Biochemist: The target is an HTH LytTR-type domain-containing protein from Flavobacteriaceae: MNNSVFSVPKYIAVNSQKKIKVLEVNKIIYLKSSGRYTILHLEKEESIIVCKNLGHYEKLFQDLDFLRIHNSFIVNVAYLSSIIKDTGRQYCVLKENLIVPISNRKLFDVKSFLNY

The starting binder is a nanobody: QVQLVESGGGLVQPGGSLRLSCAASGIIGRINVMGWYRQAPGKQRELVARSFSAGITDYADSVKGRFTISRDNDKSTVYLQMNSLKPEDTAVYYCNINSISDSDDDPYRSWGQGTQVTVSS

The two are predicted to dock like this:
């Protein structure tokens, strides 16, 4: 019996408080570092705290449209609507005008990825 | 924590005008976006107008030329002047702020409770 594989959003499993949760990656808006933990910010202002650092997720998502824009932030480019500039700093504007800072060290990479 | 209080909604005839106000309480980070969204029954919430702290404004295509967003920097207040109102502008209008904490670069946002605008003859 042949099973057709449809293109579905990728899923990840995360350990949280002795539970394994399965998340759709396309529902993650951005990730924020919090000490040795990472906070996954989802749609509808939901979040999940996970016991892996931000670098773990940078590698896990390296072939997806997620972009490390700051030492403390990775953003999902699918939610990125614009970049604002303010006196030598730039900021990502995400869905519903969430603002996440771009570090100066990451600015060249961000410009190259978005071709601007 | 920032709280938002909207005012200025109401019932108006087609072609009329309303001015919405949104006052923010609490400390707003230097980098911010303040703006207005609206939601009609059965529809998704949509951007109407936004004002960036750097002075840039942006409008939905459906309201360009009719609506004007402005700020009073001293009072942490954003306004939406709505002229030439149409029945399709009928919706609950929500004020929104998104900012970054000046002390730790932490994003935050707040929504108002909404104010009803009804355009009906």

Structural biologist: All structures and outcomes here come from computation, not from experiment.

Biochemist: Numbering each chain sequentially, should I expect the binder edits R30→S and A54→S to boost binding?

Structural biologist: No, expect a decline. R30 in CDR1 forms a salt bridge with target D86, while A54 in CDR2 grazes target K85 and D86. Serine cannot keep that charge pair, but the variant has no reliable placement, and neither edit can be blamed alone.

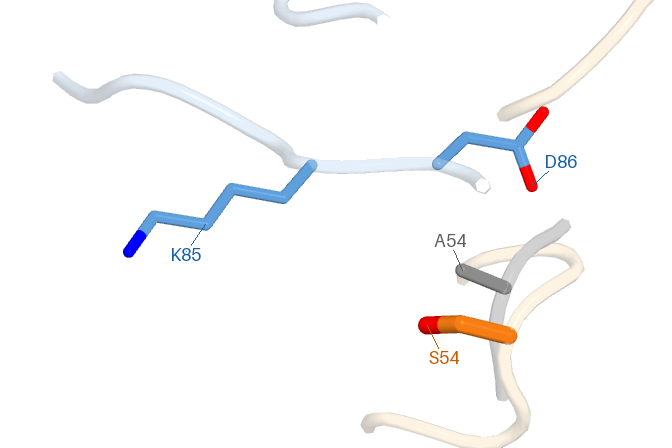
A54→S is overlaid on the earlier pose near target K85 and D86, with the old side chain gray, the new one orange and target residues blue. The close-ups each come from a single predicted structure, whose polar contacts are dashed; the text goes by what most predictions agree on, which may be fewer bonds.

Biochemist: Does I100→Y leave the target bound more firmly than the running best does?

Structural biologist: No, less firmly, by prediction. I100 in CDR3 rests against target Y91, I99, V100 and P101, a largely hydrophobic patch. Tyrosine's contacts are uncertain, but its ring may be too bulky there.

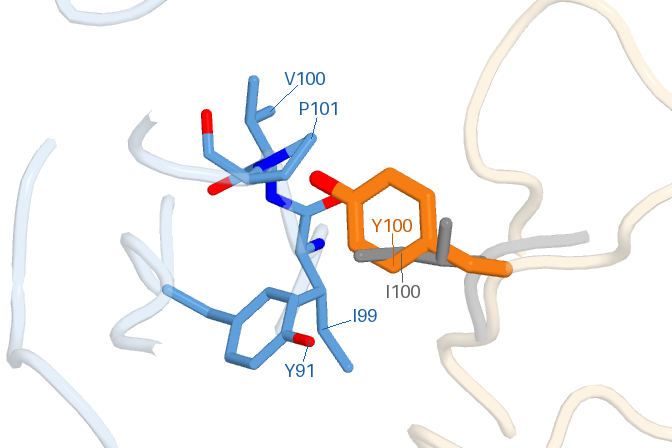
I100→Y is overlaid on the earlier pose beside target Y91, I99, V100 and P101.

Biochemist: Is the variant with N98→V and D106→G predicted to improve on the running best?

Structural biologist: No, a large step backward. In CDR3, N98 hydrogen-bonds to the backbone of target E96, and D106 pairs with target K32. The new arrangement is unresolved, but neither replacement side chain can supply those polar interactions, which plausibly explains the loss.

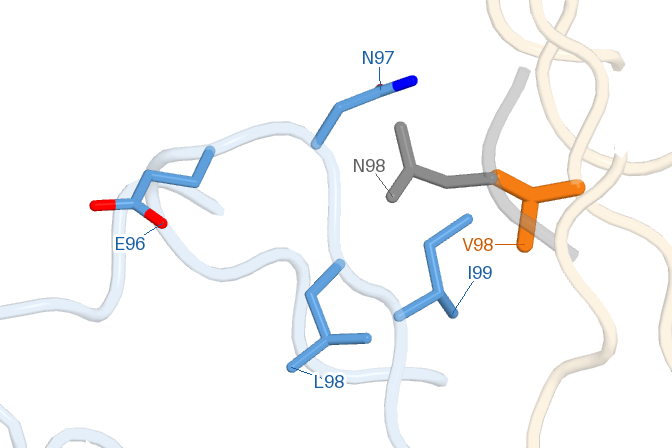
N98→V is shown with target E96, N97, L98 and I99.

Biochemist: Should I expect a boost from N32→Y with D105→E?

Structural biologist: No, expect a decline. Binder N32 only brushes target I99, and binder D105 lies against target P101. Both replacements are larger, so crowding is possible, though there is no dependable pose to confirm it.

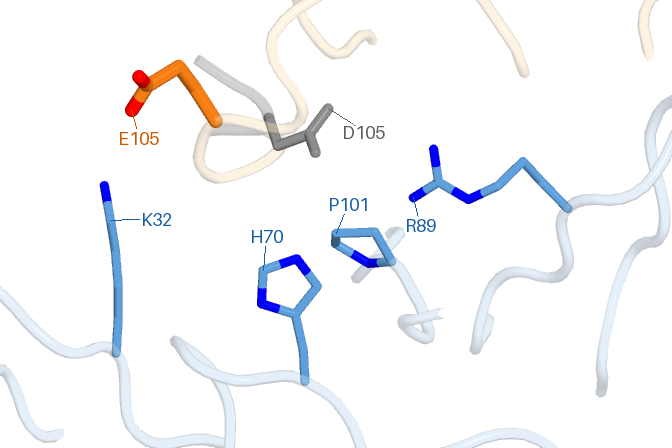
D105→E is overlaid on the earlier pose with target K32, H70, R89 and P101.

Biochemist: Do V33→N, N96→T and D105→M leave the target held more firmly?

Structural biologist: No, less firmly in the model. Binder V33 contacts target N97 and I99, binder N96 skims target N97, and binder D105 meets target P101. A polar asparagine beside the target's isoleucine may be unfavorable, but the edits come together and their new contacts are unclear.

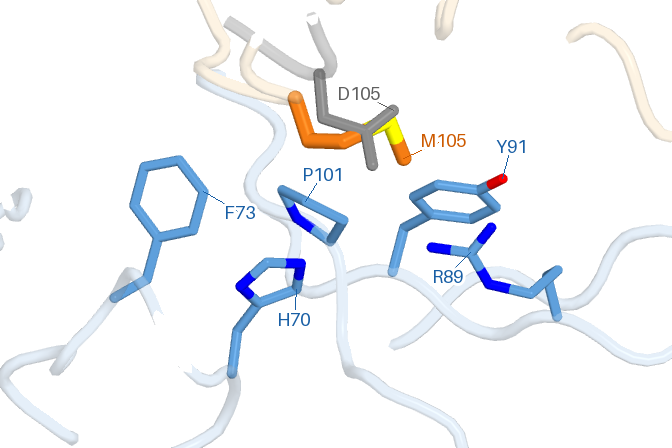
D105→M is overlaid on the earlier pose among target H70, F73, R89, Y91 and P101.

Biochemist: Is P107→R with R109→N a predicted improvement?

Structural biologist: No, a step backward. Binder P107 nestles against target F73, I99 and V100, while binder R109 forms salt bridges with target E45 and E96. The variant cannot be placed with confidence, but it probably puts charge against a nonpolar surface while removing charge that has partners.

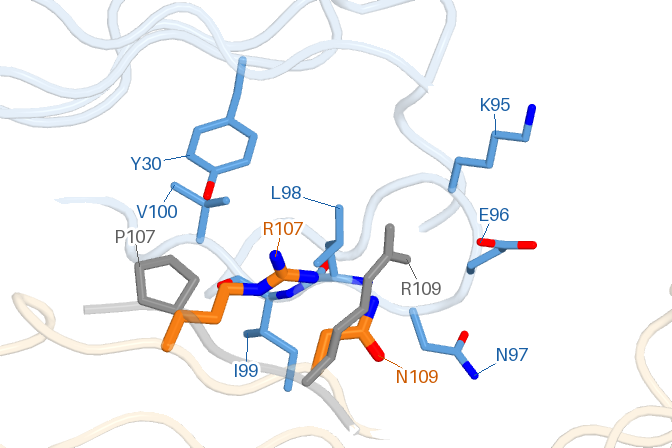
P107→R and R109→N are overlaid on the earlier pose with target Y30 and K95 through V100.

Biochemist: Should I expect I31→R, F52→V and N98→D to strengthen binding?

Structural biologist: No, expect it to weaken. Binder I31 contacts target D86, Y91 and I99, and binder F52 covers target I84 and V93. With no trustworthy new pose, I can only infer poorer hydrophobic packing. Aspartate also cannot donate the hydrogen bond that binder N98 offers the target backbone.

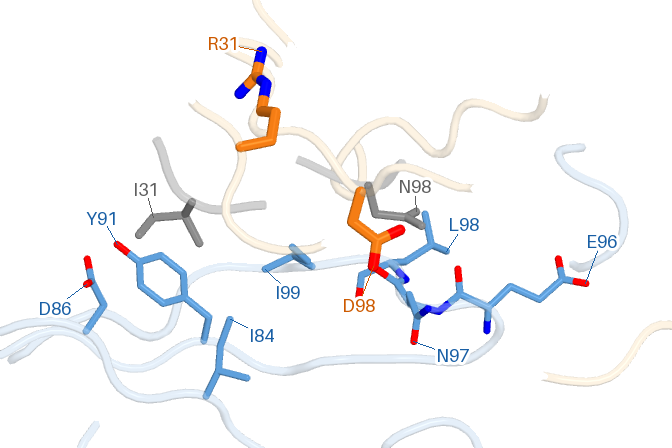
N98→D and I31→R are overlaid on the earlier pose with target I84, D86, Y91 and E96 through I99.

Biochemist: Does R50→I with I100→F give a firmer hold?

Structural biologist: No, a looser one is predicted. Isoleucine cannot reproduce the hydrogen bond from binder R50 to target N97. Phenylalanine, like tyrosine, may fit poorly at binder position 100, although this variant neither isolates that edit nor settles into a clear pose.

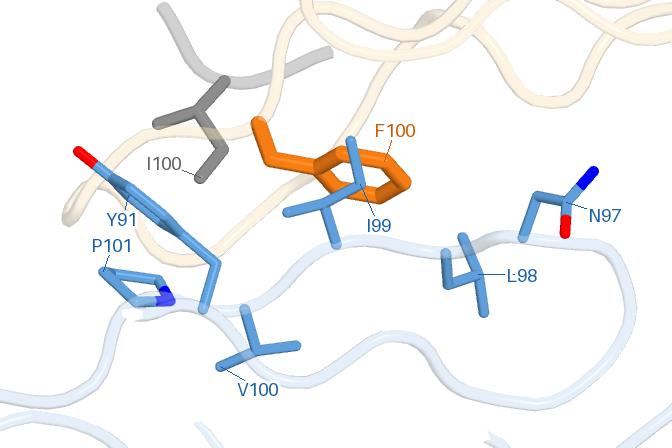
I100→F is overlaid on the earlier pose beside target Y91 and N97 through P101.

Biochemist: Is A54→L predicted to improve on the running best?

Structural biologist: No, a step backward, so the starting design remains the running best. Binder A54 sits just within reach of target K85 and D86. Leucine may need more room than that polar edge allows, but its position is uncertain.

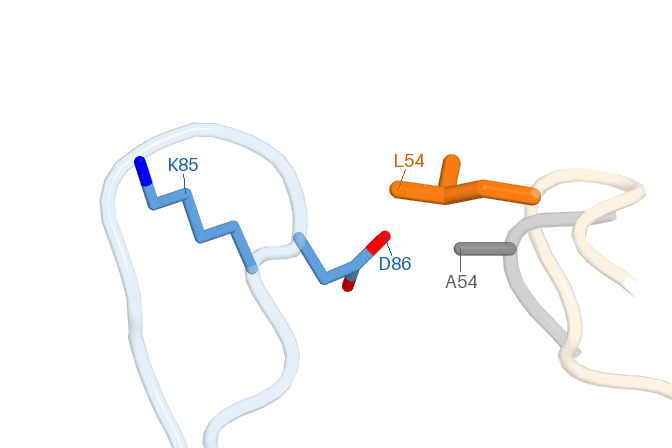
A54→L is overlaid on the earlier pose next to target K85 and D86.

Biochemist: Should I expect D102→E to boost binding?

Structural biologist: Yes, a boost is predicted, and the edit is carried forward. It lengthens a CDR3 side chain while keeping its charge. Neither residue touches the target consistently, so the contacts do not explain the gain.

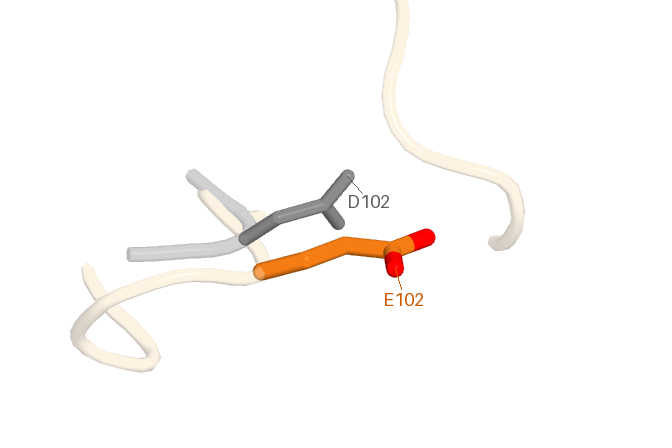
D102→E is shown with no target residue near enough to draw.

Biochemist: Do S99→R, I100→E and D106→N leave the target bound more firmly?

Structural biologist: No, far less firmly, by prediction. Binder S99 hardly reaches target I99, but binder I100 lies on the hydrophobic patch and binder D106 pairs with target K32. No reliable pose emerges. Burying a glutamate and neutralizing a salt bridge could both be costly, as could arginine's bulk.

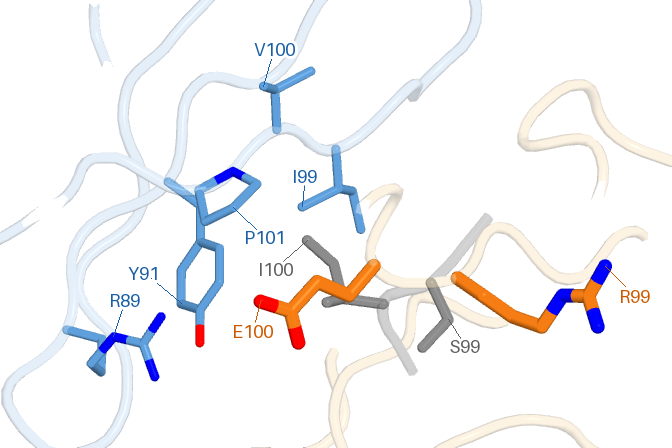
I100→E and S99→R are shown with target R89, Y91, I99, V100 and P101.

Biochemist: Is the variant with I56→S and S103→N a predicted improvement?

Structural biologist: Yes, an improvement, and both edits are kept. Neither original residue has a steady target contact. S56 now grazes target I84, while N103 still has no steady partner. Elsewhere, binder N32 gains contact with target Y91 and I99 as binder I31 leaves target D86 and Y91, so the benefit may be indirect.

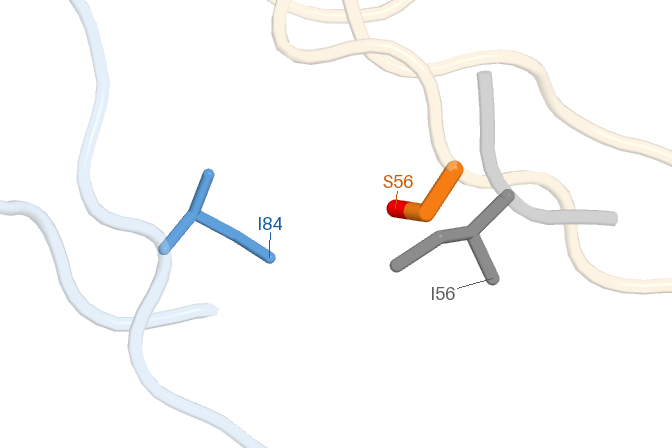
I56→S is shown beside target I84.

Biochemist: Should I expect a boost from R30→S, D104→G and P107→I?

Structural biologist: Yes, a large boost is predicted, making this the running best. Binder P107 has been touching only target F73, whereas I107 reaches target F73, V100 and P101, a nonpolar surface that should suit isoleucine. G104 lightly meets target H70, F73 and P101. The pose shifts, and binder I31 settles against target R89 and Y91.

S30 gives up the salt bridge to target D86, so that bridge is dispensable in this setting. The credit belongs to the edits as a group.

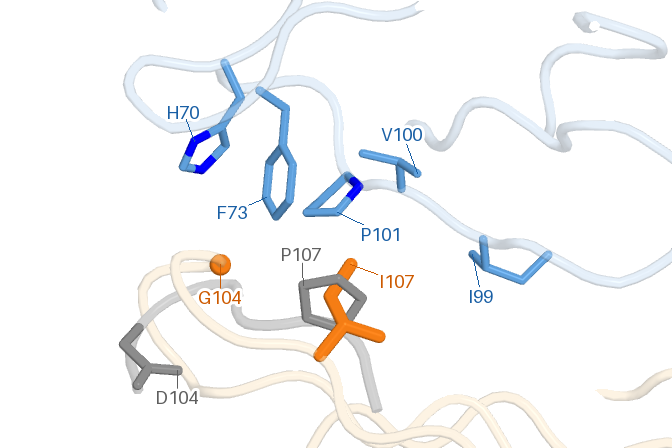
P107→I and D104→G are shown with target H70, F73, I99, V100 and P101.

Biochemist: Does S56→Q hold the target more firmly than the running best does?

Structural biologist: No, much less firmly in the model. In the shifted pose, binder S56 hydrogen-bonds to target D86 and the backbone of target K85. Glutamine loses those bonds and lies against target I84 instead. It is polar too, but probably too long for that geometry.

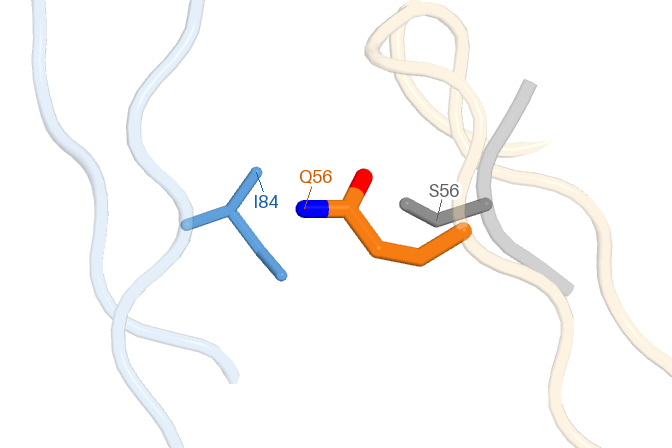
S56→Q is shown near target I84, with the old binder overlaid on the new pose.

Biochemist: Is F52→L predicted to be an improvement?

Structural biologist: No, a large step backward. Binder F52 now spans target I84, D86, Y91 and I99. Leucine keeps all but I99, and binder Y37 and R50 lose their hydrogen bonds to the backbone of target E96. The broad aromatic ring seems to bridge this surface in a way leucine cannot.

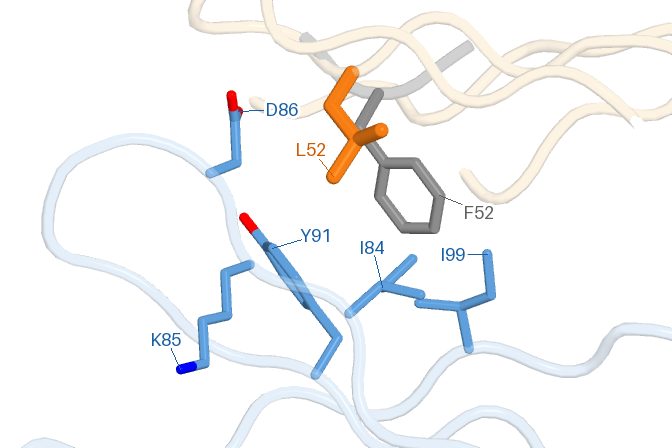
F52→L is shown among target I84, K85, D86, Y91 and I99.

Biochemist: Should I expect G104→T to boost binding?

Structural biologist: No, expect a steep decline. Glycine's light contacts with target H70, F73 and P101 disappear, the pose moves, and binder I31 leaves target R89 and Y91. Glycine may allow a close approach or a loop conformation that branched threonine resists.

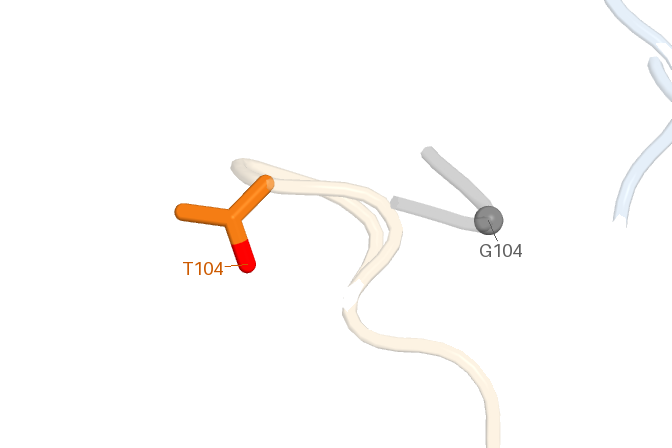
G104→T is shown with the old binder overlaid on the new pose and no target residue near enough to draw.

Biochemist: Does S56→T with D58→Y give a firmer hold?

Structural biologist: No, a much looser one is predicted. T56 keeps serine's hydrogen bonds, and Y58 makes fuller contact with target I84 than aspartate does, so the local contacts do not explain it. Losses elsewhere may matter: binder S53 parts from target D86, binder I100 from target Y91, and binder I107 from target V100.

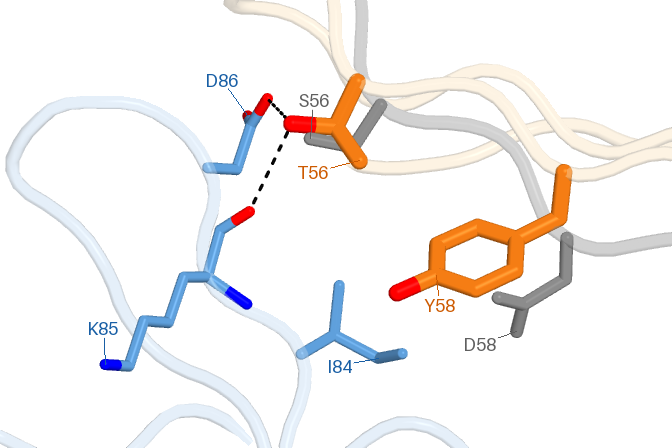
S56→T and D58→Y are shown with target I84, K85 and D86.

Biochemist: Is D58→N alone predicted to improve on the running best?

Structural biologist: No, a large step backward. Both side chains merely brush target I84, yet the pose shifts, binder I31 loses target R89 and Y91, and binder Y37 loses its bond to target E96. The negative charge may support the pose indirectly, but the contacts do not show how.

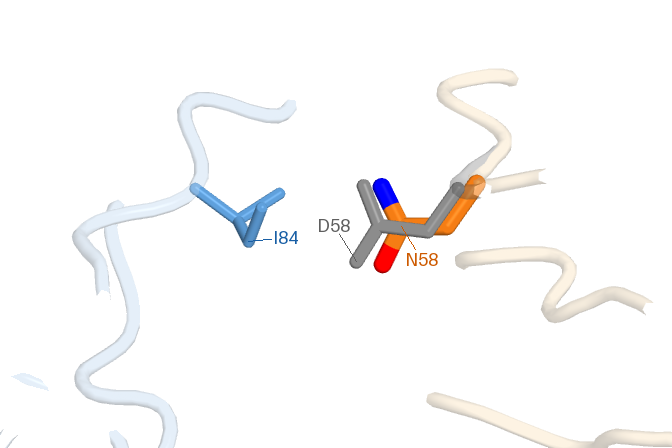
D58→N is shown next to target I84.

Biochemist: Should I expect A54→V to strengthen binding?

Structural biologist: No, expect a sharp decline. Binder A54 now lies against target D86 and hydrogen-bonds to it through its backbone. Valine adds contact with target I84 but loses that bond as the pose shifts. Together with the leucine variant, this suggests that the position needs a small side chain.

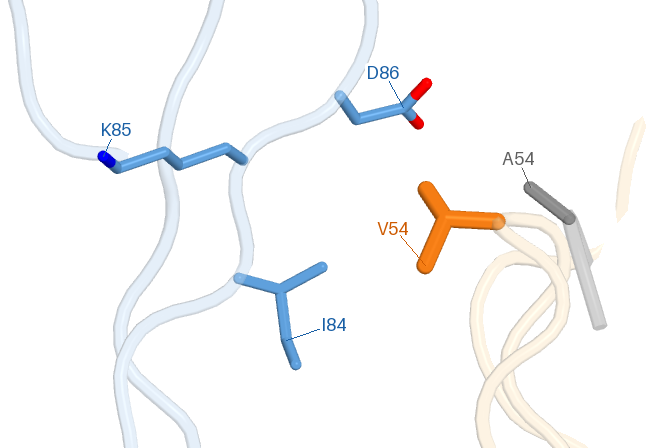
A54→V is shown with target I84, K85 and D86, with the old binder overlaid on the new pose.

Biochemist: Which design is the best overall?

Structural biologist: The one carrying R30→S, I56→S, D102→E, S103→N, D104→G and P107→I. It is predicted to be far better than the start, and its interface is modelled with confidence. Its sequence is: QVQLVESGGGLVQPGGSLRLSCAASGIIGSINVMGWYRQAPGKQRELVARSFSAGSTDYADSVKGRFTISRDNDKSTVYLQMNSLKPEDTAVYYCNINSISENGDDIYRSWGQGTQVTVSS

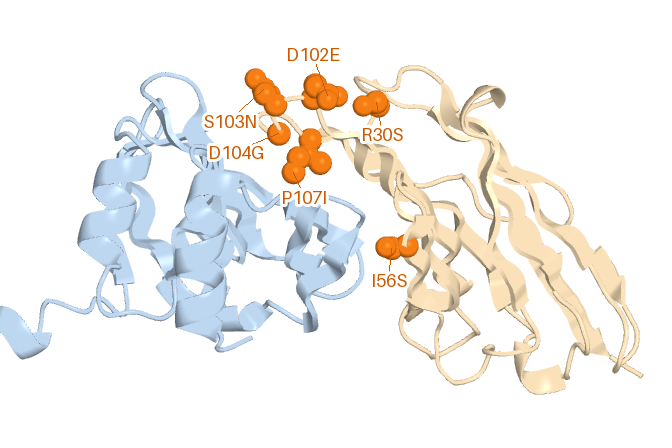
The final complex shows the target in pale blue and the binder in pale orange, with side chains that differ from the start as orange spheres.

Biochemist: What does this target want from a binder?

Structural biologist: The predictions favor a compact CDR2 turn around target D86, with backbone hydrogen bonds from binder residues 53 to 56, a small alanine at 54 and a short, polar serine at 56. Across the target's hydrophobic strands, they favor an aromatic ring at binder position 52 and isoleucines at 31, 100 and 107, with glycine at 104.

Polar contacts complete the modelled interface. Binder Y37, R50, N98 and R109 hydrogen-bond to the target backbone at E96, N97 and I99, and binder D106 pairs with target K32. Support for these positions, as for 31 and 107, comes from contacts or combined edits, so their individual worth is less certain.

The predictions argue against extra bulk at binder positions 54, 56 and 104, a smaller residue at 52, a ring or probably a charge at 100, and replacing aspartate with asparagine at 58. They favor preserving the fit of the whole interface, since even a conservative edit at a lightly touching position can shift the modelled pose.